Q: The heterocyst frequency control protein PatD presents a helical surface where leucines sit among charged side chains. Covering greasy groups is favorable, but stripping water from their charged neighbors is costly. How does an 88-residue minibinder handle both?

The target is: MAKLSSEQRTIIWELKQRLLDILDEAKSTEFNLLNRFGETDRTIVALDQLTEIAEQAKERFSQLSTLQILIYESQPVATRDLLRLLNEKIAIIQNRVPALERSIEEIKTDWSLS

The starting binder is: SEEVRRKVRDAARRGRVLAKREGMNVKVAIAEELKKTVREVAPGREQKIALLMADLLGDLPEDNPDIALDAVLEEVARILQAVAEANQ

The predicted pose of the binder on its target:
Amino acid sequence: MAKLSSEQRTIIWELKQRLLDILDEAKSTEFNLLNRFGETDRTIVALDQLTEIAEQAKERFSQLSTLQILIYESQPVATRDLLRLLNEKIAIIQNRVPALERSIEEIKTDWSLS
Amino acid sequence: SEEVRRKVRDAARRGRVLAKREGMNVKVAIAEELKKTVREVAPGREQKIALLMADLLGDLPEDNPDIALDAVLEEVARILQAVAEANQ
């Protein structure tokens, strides 16, 4: 009743895992960039981009987590508006995740990190 | 009611000024100012819902119609109005 469908649960957890993978990859790329090239006027732009990607991944993970908790706290059922908000956030995050993944790959390519 | 609506309109106006000054996406700037108002007015659960609702503005495509903007602003106002009525 105050529950997500099986499909919604699967999508949310898949997105949350991809967001954690993005965070891990952004931080790993940041670490490798610093170790190989140091902090310079050239690398600082890429380092700032990686920081922003990591922050976006954390923020989107937090948004999904908060919505999950609000829905499961709802009694007797989650409101239609709350479920609509969840669906809108899922759609937005689904559209943003590939761009974040691509941005990391572009930085890795530009700096020959993998 | 009227005070809550004024606070929401003031946040939108501040957001438009901020966007022009900083060269930001206007909906992102409005969302940031609206979140400040939400934090001042709403506690606990209502704050979390209103913050997530306000954040939808920043996620909207720039070519999204003004109807979506007005809908989000009205929904936040409704949440804040309910808090104000509960505190009276």
């Amino acid at each position: 009743m105050a529950k997500l469908s099986s499909e919604q649960r699967t999508i949310i957890w898949e997105l949350k895992q991809r967001l954690l993978d993005i965070l891990d990859e952004a931080k790993s790329t940041e670490f490798n960039l610093l170790n190989r090239f140091g902090e310079t006027d050239r690398t600082i732009v890429a380092l700032d981009q990686l920081t922003e990607i990591a922050e976006q991944a954390k923020e989107r993970f937090s948004q999904l987590s908060t919505l999950q908790i609000l829905i499961y706290e709802s009694q007797p059922v989650a409101t239609r508006d709350l479920l609509r908000l969840l669906n809108e956030k899922i759609a937005i995050i689904q559209n943003r995740v590939p761009a974040l993944e691509r941005s990391i790959e572009e930085i890795k390519t530009d700096w020959s990190l993998s | 009611s009227e005070e809550v609506r004024r606070k929401v309109r003031d946040a939108a106006r501040r957001g438009r000024v901020l966007a022009k000054r900083e060269g930001m996406n206007v909906k992102v700037a409005i969302a940031e100012e609206l979140k400040k108002t939400v934090r001042e007015v709403a506690p606990g659960r209502e704050q979390k819902i209103a913050l997530l609702m306000a954040d939808l503005l920043g996620d909207l495509p720039e070519d999204n119609p003004d109807i979506a903007l007005d809908a989000v602003l009205e929904e936040v106002a409704r949440i804040l109005q309910a808090v104000a009525e509960a505190n009276q």

A: We can follow it step by step, making each substitution on the best design so far and keeping only improvements. All structures and outcomes here are computed, with nothing measured in a lab. I mark target residues as PatD's; all others are the binder's.

Q: Does Gln47→Ala + Asn64→Gln + Gln81→Arg make the modelled binder stick better?

A: No, predicted binding gets worse. The positions lie in helix 3, a loop and helix 4, respectively. Neither the start nor this variant can be placed reliably on PatD, so no contacts explain the decline.

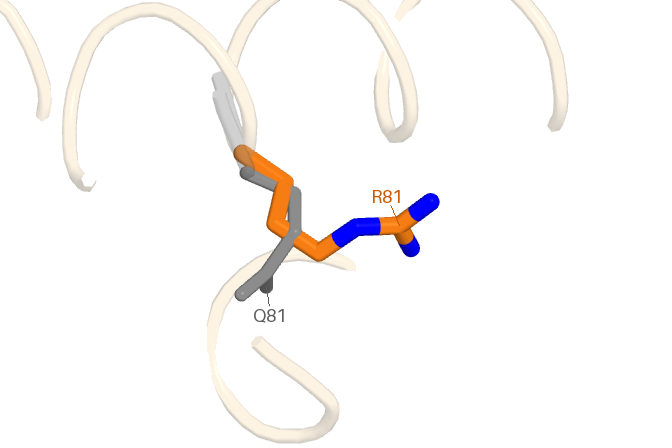
Gln81→Arg is shown with the old side chain gray and the new one orange; PatD residues, blue in other close-ups, are too distant to draw. Each close-up shows one of several predicted models, with close polar atoms joined by dashes; only those that persist from model to model count as bonds in the text.

Q: Should I expect Arg45→Ala + Asp55→Thr + Asp59→Glu + Glu75→Asp to boost binding?

A: No, expect a decline. Helix 3 loses two charges and has one acid lengthened, while an acid on helix 4 is shortened. The docking remains uncertain, and so does the cause.

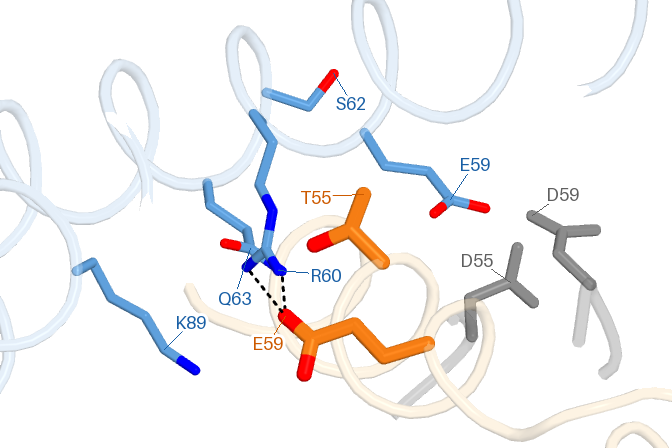
Asp59→Glu and Asp55→Thr are overlaid near PatD's Glu59, Arg60, Ser62, Gln63 and Lys89.

Q: Would Ile49→Arg + Asp55→Asn + Leu56→Ile + Glu75→Arg be predicted to bind less well than the start?

A: Yes, less well. Adding two arginines and removing two acids makes helices 3 and 4 more positive, but there is still no trustworthy interface to interpret.

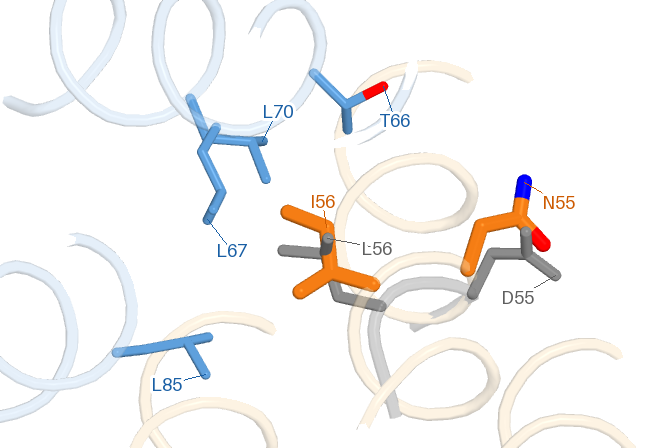
Leu56→Ile and Asp55→Asn are overlaid near PatD's Thr66, Leu67, Leu70 and Leu85.

Q: Does Ile49→Lys + Asp55→Asn + Leu56→Tyr + Glu75→Lys reduce predicted binding?

A: Yes, it reduces it. Lysines give the same charge shift, and position 56 gains an aromatic ring. Again the binder finds no definite placement, and the start remains the best design so far.

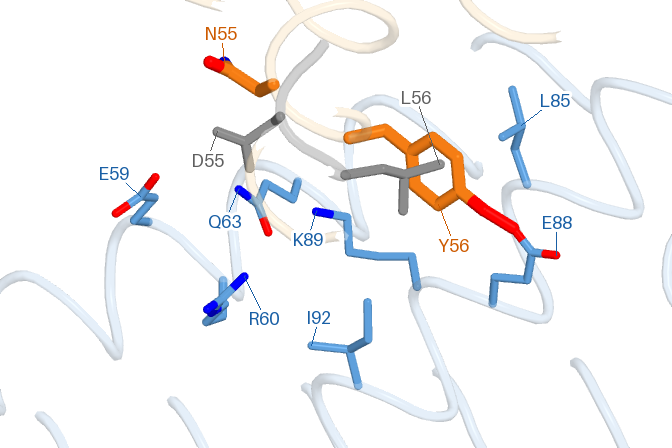
Leu56→Tyr and Asp55→Asn appear with PatD residues including Arg60, Gln63, Leu85, Glu88 and Lys89.

Q: Does Met53→Lys give a better predicted grip?

A: Yes, modelled binding improves greatly, and Lys53 is carried forward. Where the methionine version has no settled position, this helix 3 lysine forms a salt bridge with PatD's Asp81 and rests against PatD's Leu85. Its hydrocarbon stem can cover a leucine much as methionine could, while its charged tip probably favors one particular alignment of the helix.

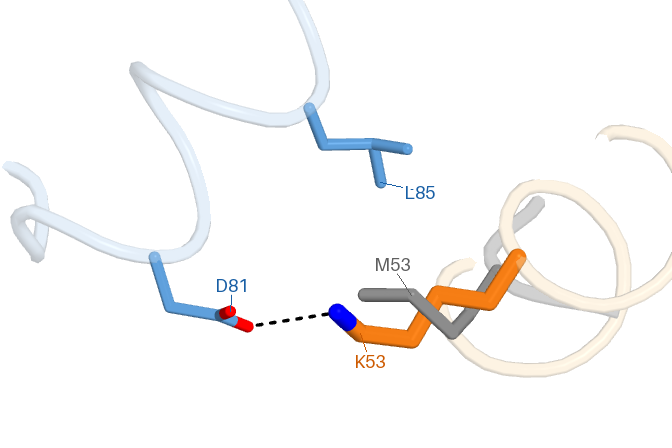
Met53→Lys is shown with PatD's Asp81 and Leu85.

Q: Should I expect a boost from Lys48→Tyr + Asp55→His + Leu56→Gln?

A: No, expect a steep decline. Beforehand, Lys48 lies against PatD's Thr66 and Leu70, Asp55 pairs with PatD's Arg60 and Lys89, and Leu56 covers PatD's Leu85, Glu88 and Lys89. Afterward, the docking is unreliable. Losing the acid or the greasy contact could each matter, but this step cannot separate them.

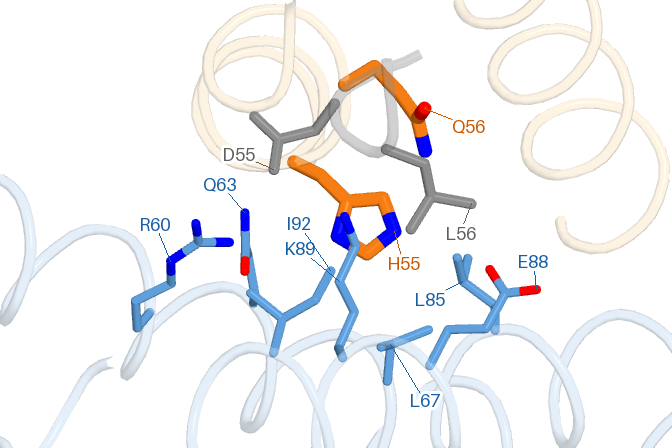
Asp55→His and Leu56→Gln appear with PatD residues including Arg60, Gln63, Leu85, Glu88 and Lys89.

Q: Would Leu52→Ala + Gly58→Glu + Asp59→Ala be expected to bind less well than the best design so far?

A: Yes, far less well, with no dependable placement. Leu52 nestles against PatD's Gln63, Leu67 and Leu85. Asp59 forms salt bridges with PatD's Arg60, Lys89 and Arg96, the last of which Gly58 only grazes. Alanine supplies neither leucine's bulk nor aspartate's charge, so helix 3 plausibly loses two kinds of anchor together.

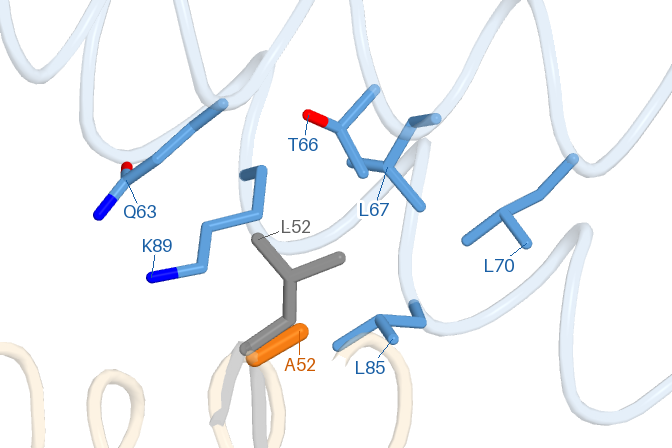
Leu52→Ala is overlaid on the earlier pose among PatD residues including Gln63, Leu67 and Leu85.

Q: Does Leu60→Lys reduce computed binding?

A: Yes, sharply, and the binder's position becomes uncertain. Leu60, on helix 3, has no lasting contact with PatD, so contacts do not explain this. The leucine may support the binder's own fold.

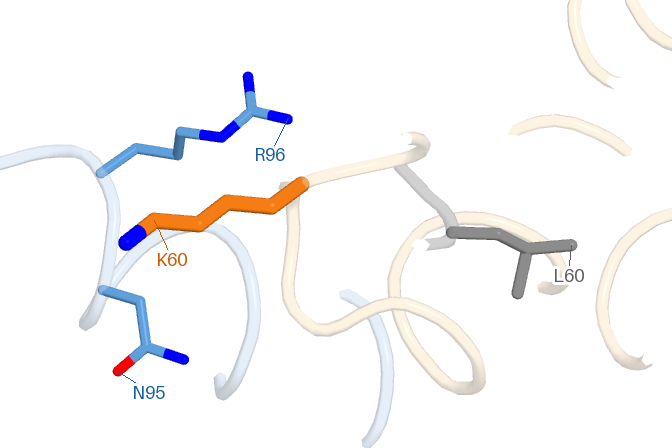
Leu60→Lys is overlaid on the earlier pose near PatD's Asn95 and Arg96.

Q: Is Ile49→Ala + Lys53→Glu + Leu56→Asp predicted to stick better?

A: No, much worse, without a convincing complex. Ile49 only brushes PatD's Leu70 and Leu85, but Lys53 pairs with PatD's Asp81 and Leu56 sits against PatD's Glu88. Both new acids would therefore face acids, making repulsion a likely contributor.

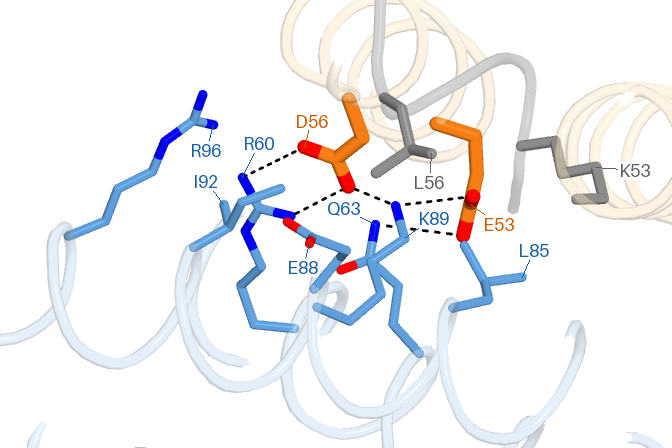
Leu56→Asp and Lys53→Glu appear with PatD residues including Leu85, Glu88 and Lys89.

Q: Should I expect Arg45→Lys + Ile49→Glu + Asp55→Leu + Asp59→Ile to strengthen binding?

A: No, expect a large drop and no clear docking. Arg45, on helix 3, lies against PatD's Leu70, hydrogen-bonds to that residue's backbone and PatD's Ser74, and pairs with PatD's Glu73. Ile49 becomes an acid beside leucines, while both aspartates become hydrocarbons unable to pair with PatD's basic cluster. Those mismatches seem likely causes, though none is isolated.

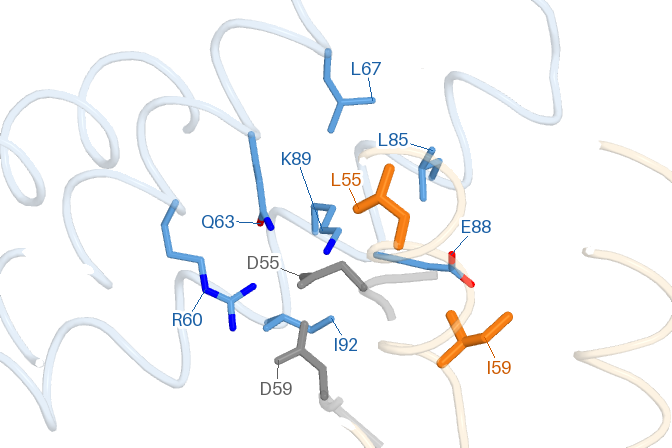
Asp59→Ile and Asp55→Leu are overlaid on the earlier pose near PatD residues including Arg60, Gln63, Lys89 and Ile92.

Q: Would Asp55→Ala alone bind less well in the prediction?

A: Yes, far less well, and the defined interface disappears. Alanine cannot make Asp55's salt bridges to PatD's Arg60 and Lys89, or its hydrogen bond to PatD's Gln63. These apparently outweigh any repulsion from PatD's nearby Glu59.

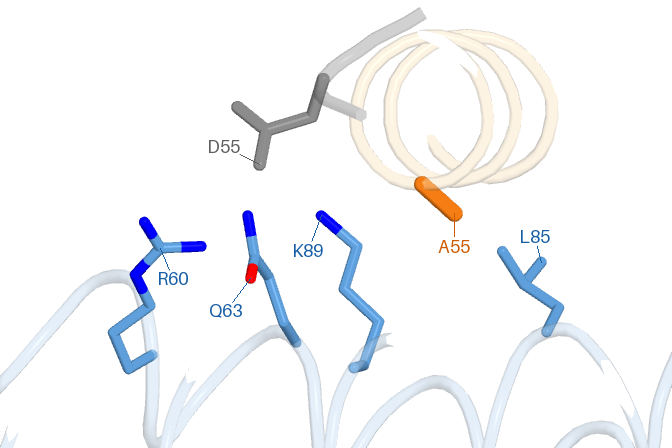
Asp55→Ala is overlaid on the earlier pose with PatD's Arg60, Gln63, Leu85 and Lys89.

Q: Does Glu2→Asp weaken predicted binding?

A: No, it holds about level, so Glu2 stays. Neither acid at this helix 1 position keeps contact with PatD, and the charge is unchanged.

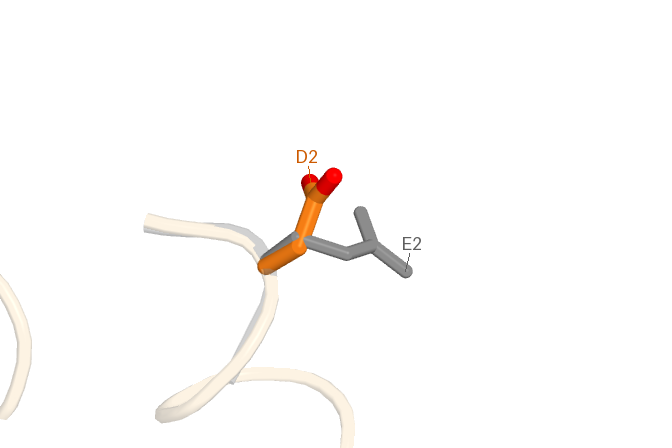
Glu2→Asp is shown with no PatD residue near enough to draw.

Q: Does Leu56→Glu improve the modelled hold on PatD?

A: No, it makes it much worse. Glutamate still touches PatD's Leu85, but gives up leucine's packing against PatD's Glu88 and Lys89 and brings a negative charge near that Glu88. Elsewhere, Lys53 loses both its contacts, and Asp55 loses its bridge to PatD's Arg60. Local repulsion may be shifting the whole helix.

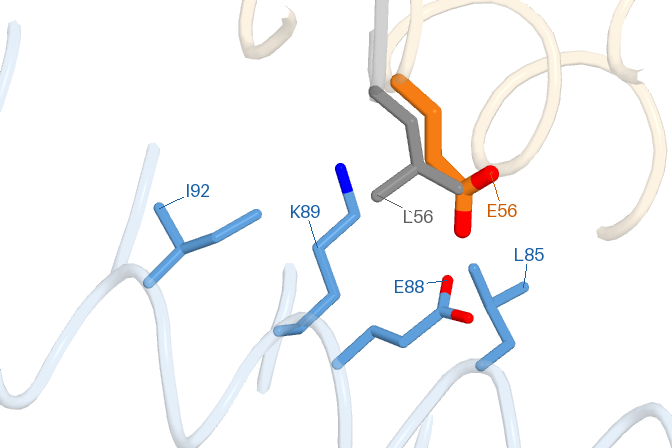
Leu56→Glu is shown with PatD's Leu85, Glu88, Lys89 and Ile92.

Q: Should I expect a gain from Ile49→Met?

A: No, expect a severe decline, with the placement in doubt. Isoleucine's slight contacts with PatD's Leu70 and Leu85 hardly explain so much. Perhaps its branched shape matters in a way that flexible methionine cannot match.

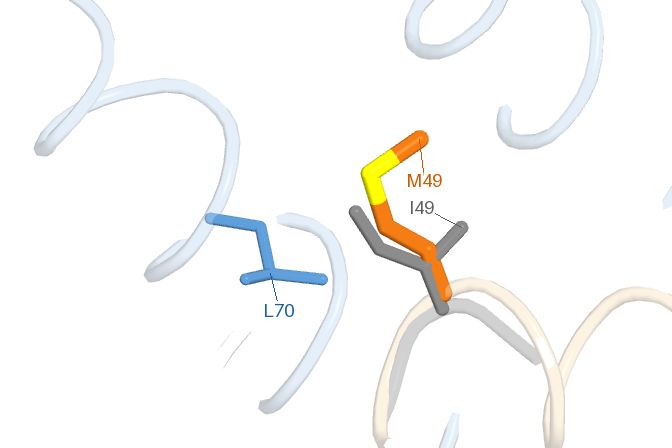
Ile49→Met is shown with PatD's Leu70.

Q: Would Arg45→Val + Leu52→Ile + Asp59→Met be predicted to bind less well?

A: Yes, much less well, and no firm arrangement emerges. Valine cannot reproduce Arg45's polar contacts, methionine cannot make Asp59's salt bridges, and isoleucine reshapes the side chain facing PatD's Leu67 and Leu85. Any of these could contribute.

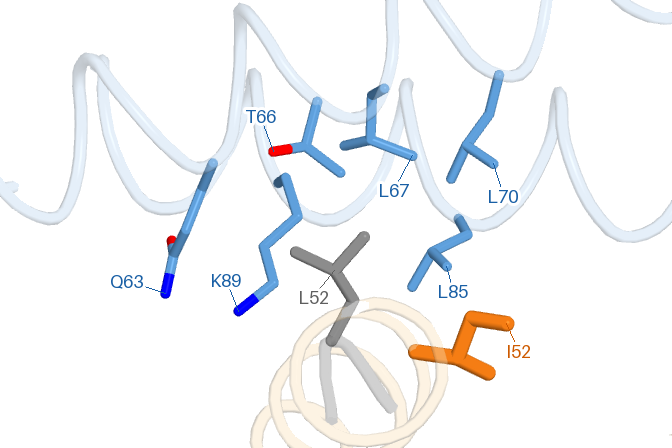
Leu52→Ile is overlaid on the earlier pose among PatD residues including Gln63, Leu67 and Leu85.

Q: Does Pro61→Ala + Leu69→Asp + Glu75→His reduce modelled binding?

A: No, it increases it greatly, and all three are kept. On helix 4, Glu75 sits near PatD's Asp81, a like charge, whereas His75 just skims PatD's Glu88. Positions 61 and 69 make no steady target contact before or after. Elsewhere, Glu62 and Asp63 gain salt bridges to PatD's Arg96 and Ile49 settles against PatD's Leu70, although Leu56 leaves PatD's Leu85.

Removing proline may regularize helix 3, and removing the acid may ease repulsion. Neither is tested alone, and earlier combinations that remove this acid from the starting design fare worse.

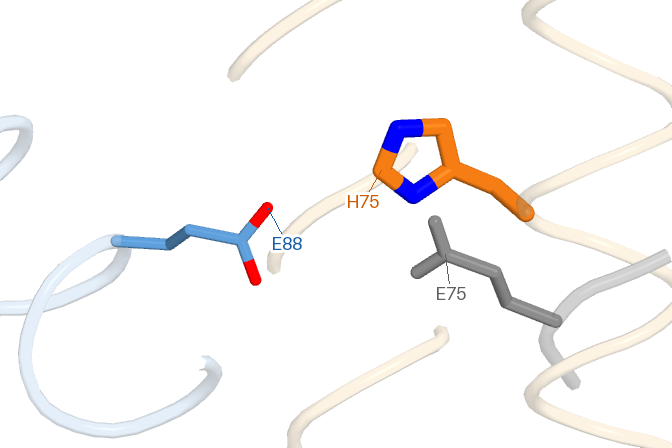
Glu75→His is overlaid on the new pose beside PatD's Glu88.

Q: Is Val28→Glu expected to make the binder stick better?

A: No, predicted binding worsens, so Val28 stays. Neither residue at this helix 2 position engages PatD, leaving the result unexplained by contacts.

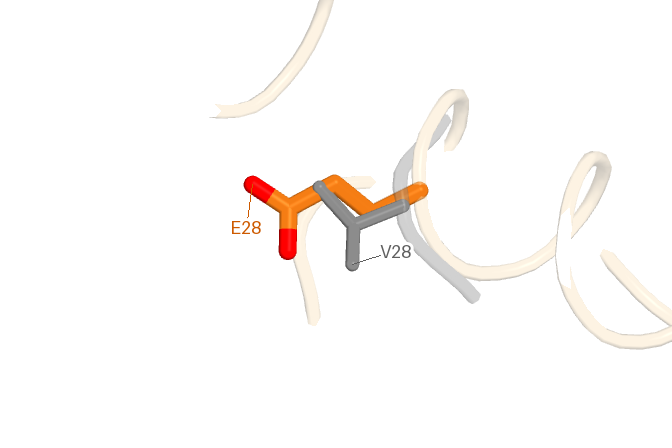
Val28→Glu is shown with no PatD residue within drawing range.

Q: Should I expect Val17→Glu + Lys36→Glu + Val41→Glu + Arg45→Lys to boost binding?

A: Yes, a boost is predicted, and all four are carried forward. The contacts do not account for it. Lys45 still lies against PatD's Leu70 but lacks arginine's hydrogen bonds and salt bridge. Ile49 loses its packing on that leucine, and Arg78 loses both a bridge to PatD's Glu88 and an unfavorable approach to PatD's Arg84. The new glutamates on helices 1 and 2 have no steady target partners, though a more negative binder might suit PatD's basic cluster from a distance.

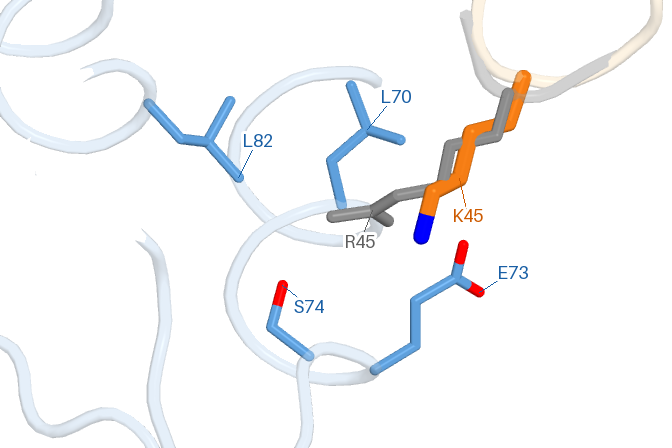
Arg45→Lys is shown with PatD's Leu70, Glu73, Ser74 and Leu82.

Q: Would Gln47→Arg + Glu62→Gln + Arg78→Glu be expected to bind less well than the best design so far?

A: Yes, less well, so it is dropped. Position 47 stays off the interface, and position 62 only grazes PatD's Arg96 either way. Arg78 has no steady partner by now, but Glu78 puts a helix 4 acid near PatD's Asp81. That repulsion is a plausible cause, though not isolated.

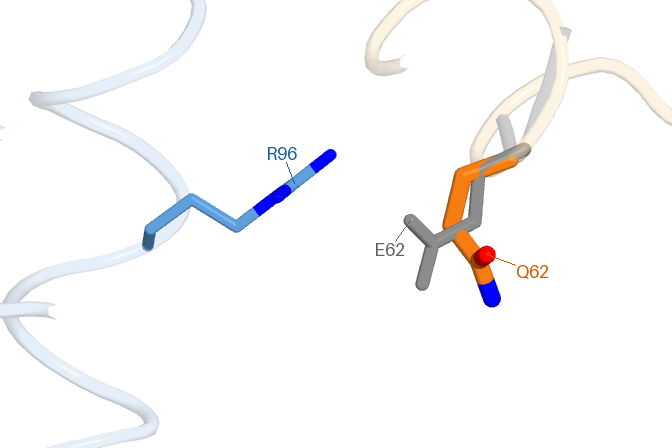
Glu62→Gln is shown with PatD's Arg96.

Q: Which design comes out best overall?

A: The one carrying Val17→Glu + Lys36→Glu + Val41→Glu + Arg45→Lys + Met53→Lys + Pro61→Ala + Leu69→Asp + Glu75→His. It is predicted to bind far better than the start, through a confidently modelled interface.

Its sequence is: SEEVRRKVRDAARRGRELAKREGMNVKVAIAEELKETVREEAPGKEQKIALLKADLLGDLAEDNPDIADDAVLEHVARILQAVAEANQ

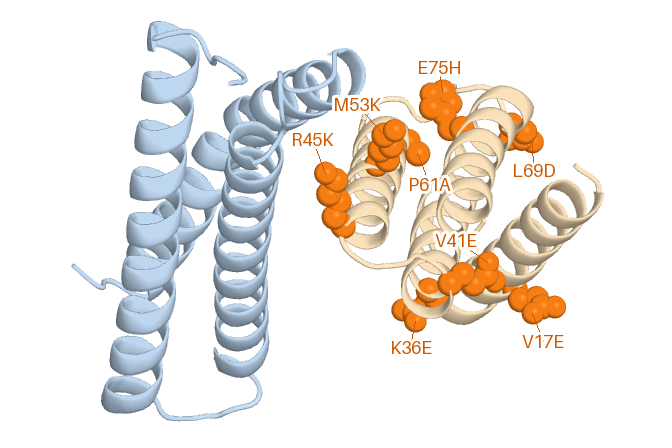
The whole complex shows PatD in pale blue and the binder in pale orange, with side chains that differ from the start as orange spheres.

Q: So what does PatD want from a binder?

A: The predictions favor one helix, here helix 3, whose chemistry changes along its length to match the target. Toward one end, Asp55 and Asp59 pair with PatD's Arg60 and Lys89, while Asp59 and Asp63 reach PatD's Arg96. In the middle, Leu52 covers PatD's Leu67 and Leu85, Leu56 lies along PatD's Glu88 and Lys89, and Lys53 supplies a positive partner for PatD's Asp81. At the other end, the long side chains of Lys45 and Lys48 rest on PatD's Leu70 and Thr66, respectively. Among these, single substitutions give the clearest support to Lys53, Asp55 and Leu56.

The predictions disfavor stripping the aspartates of their charge or placing acids beside PatD's Asp81 and Glu88. They also favor keeping Val28, Ile49 and Leu60: a residue with little or no target contact is not necessarily free to change.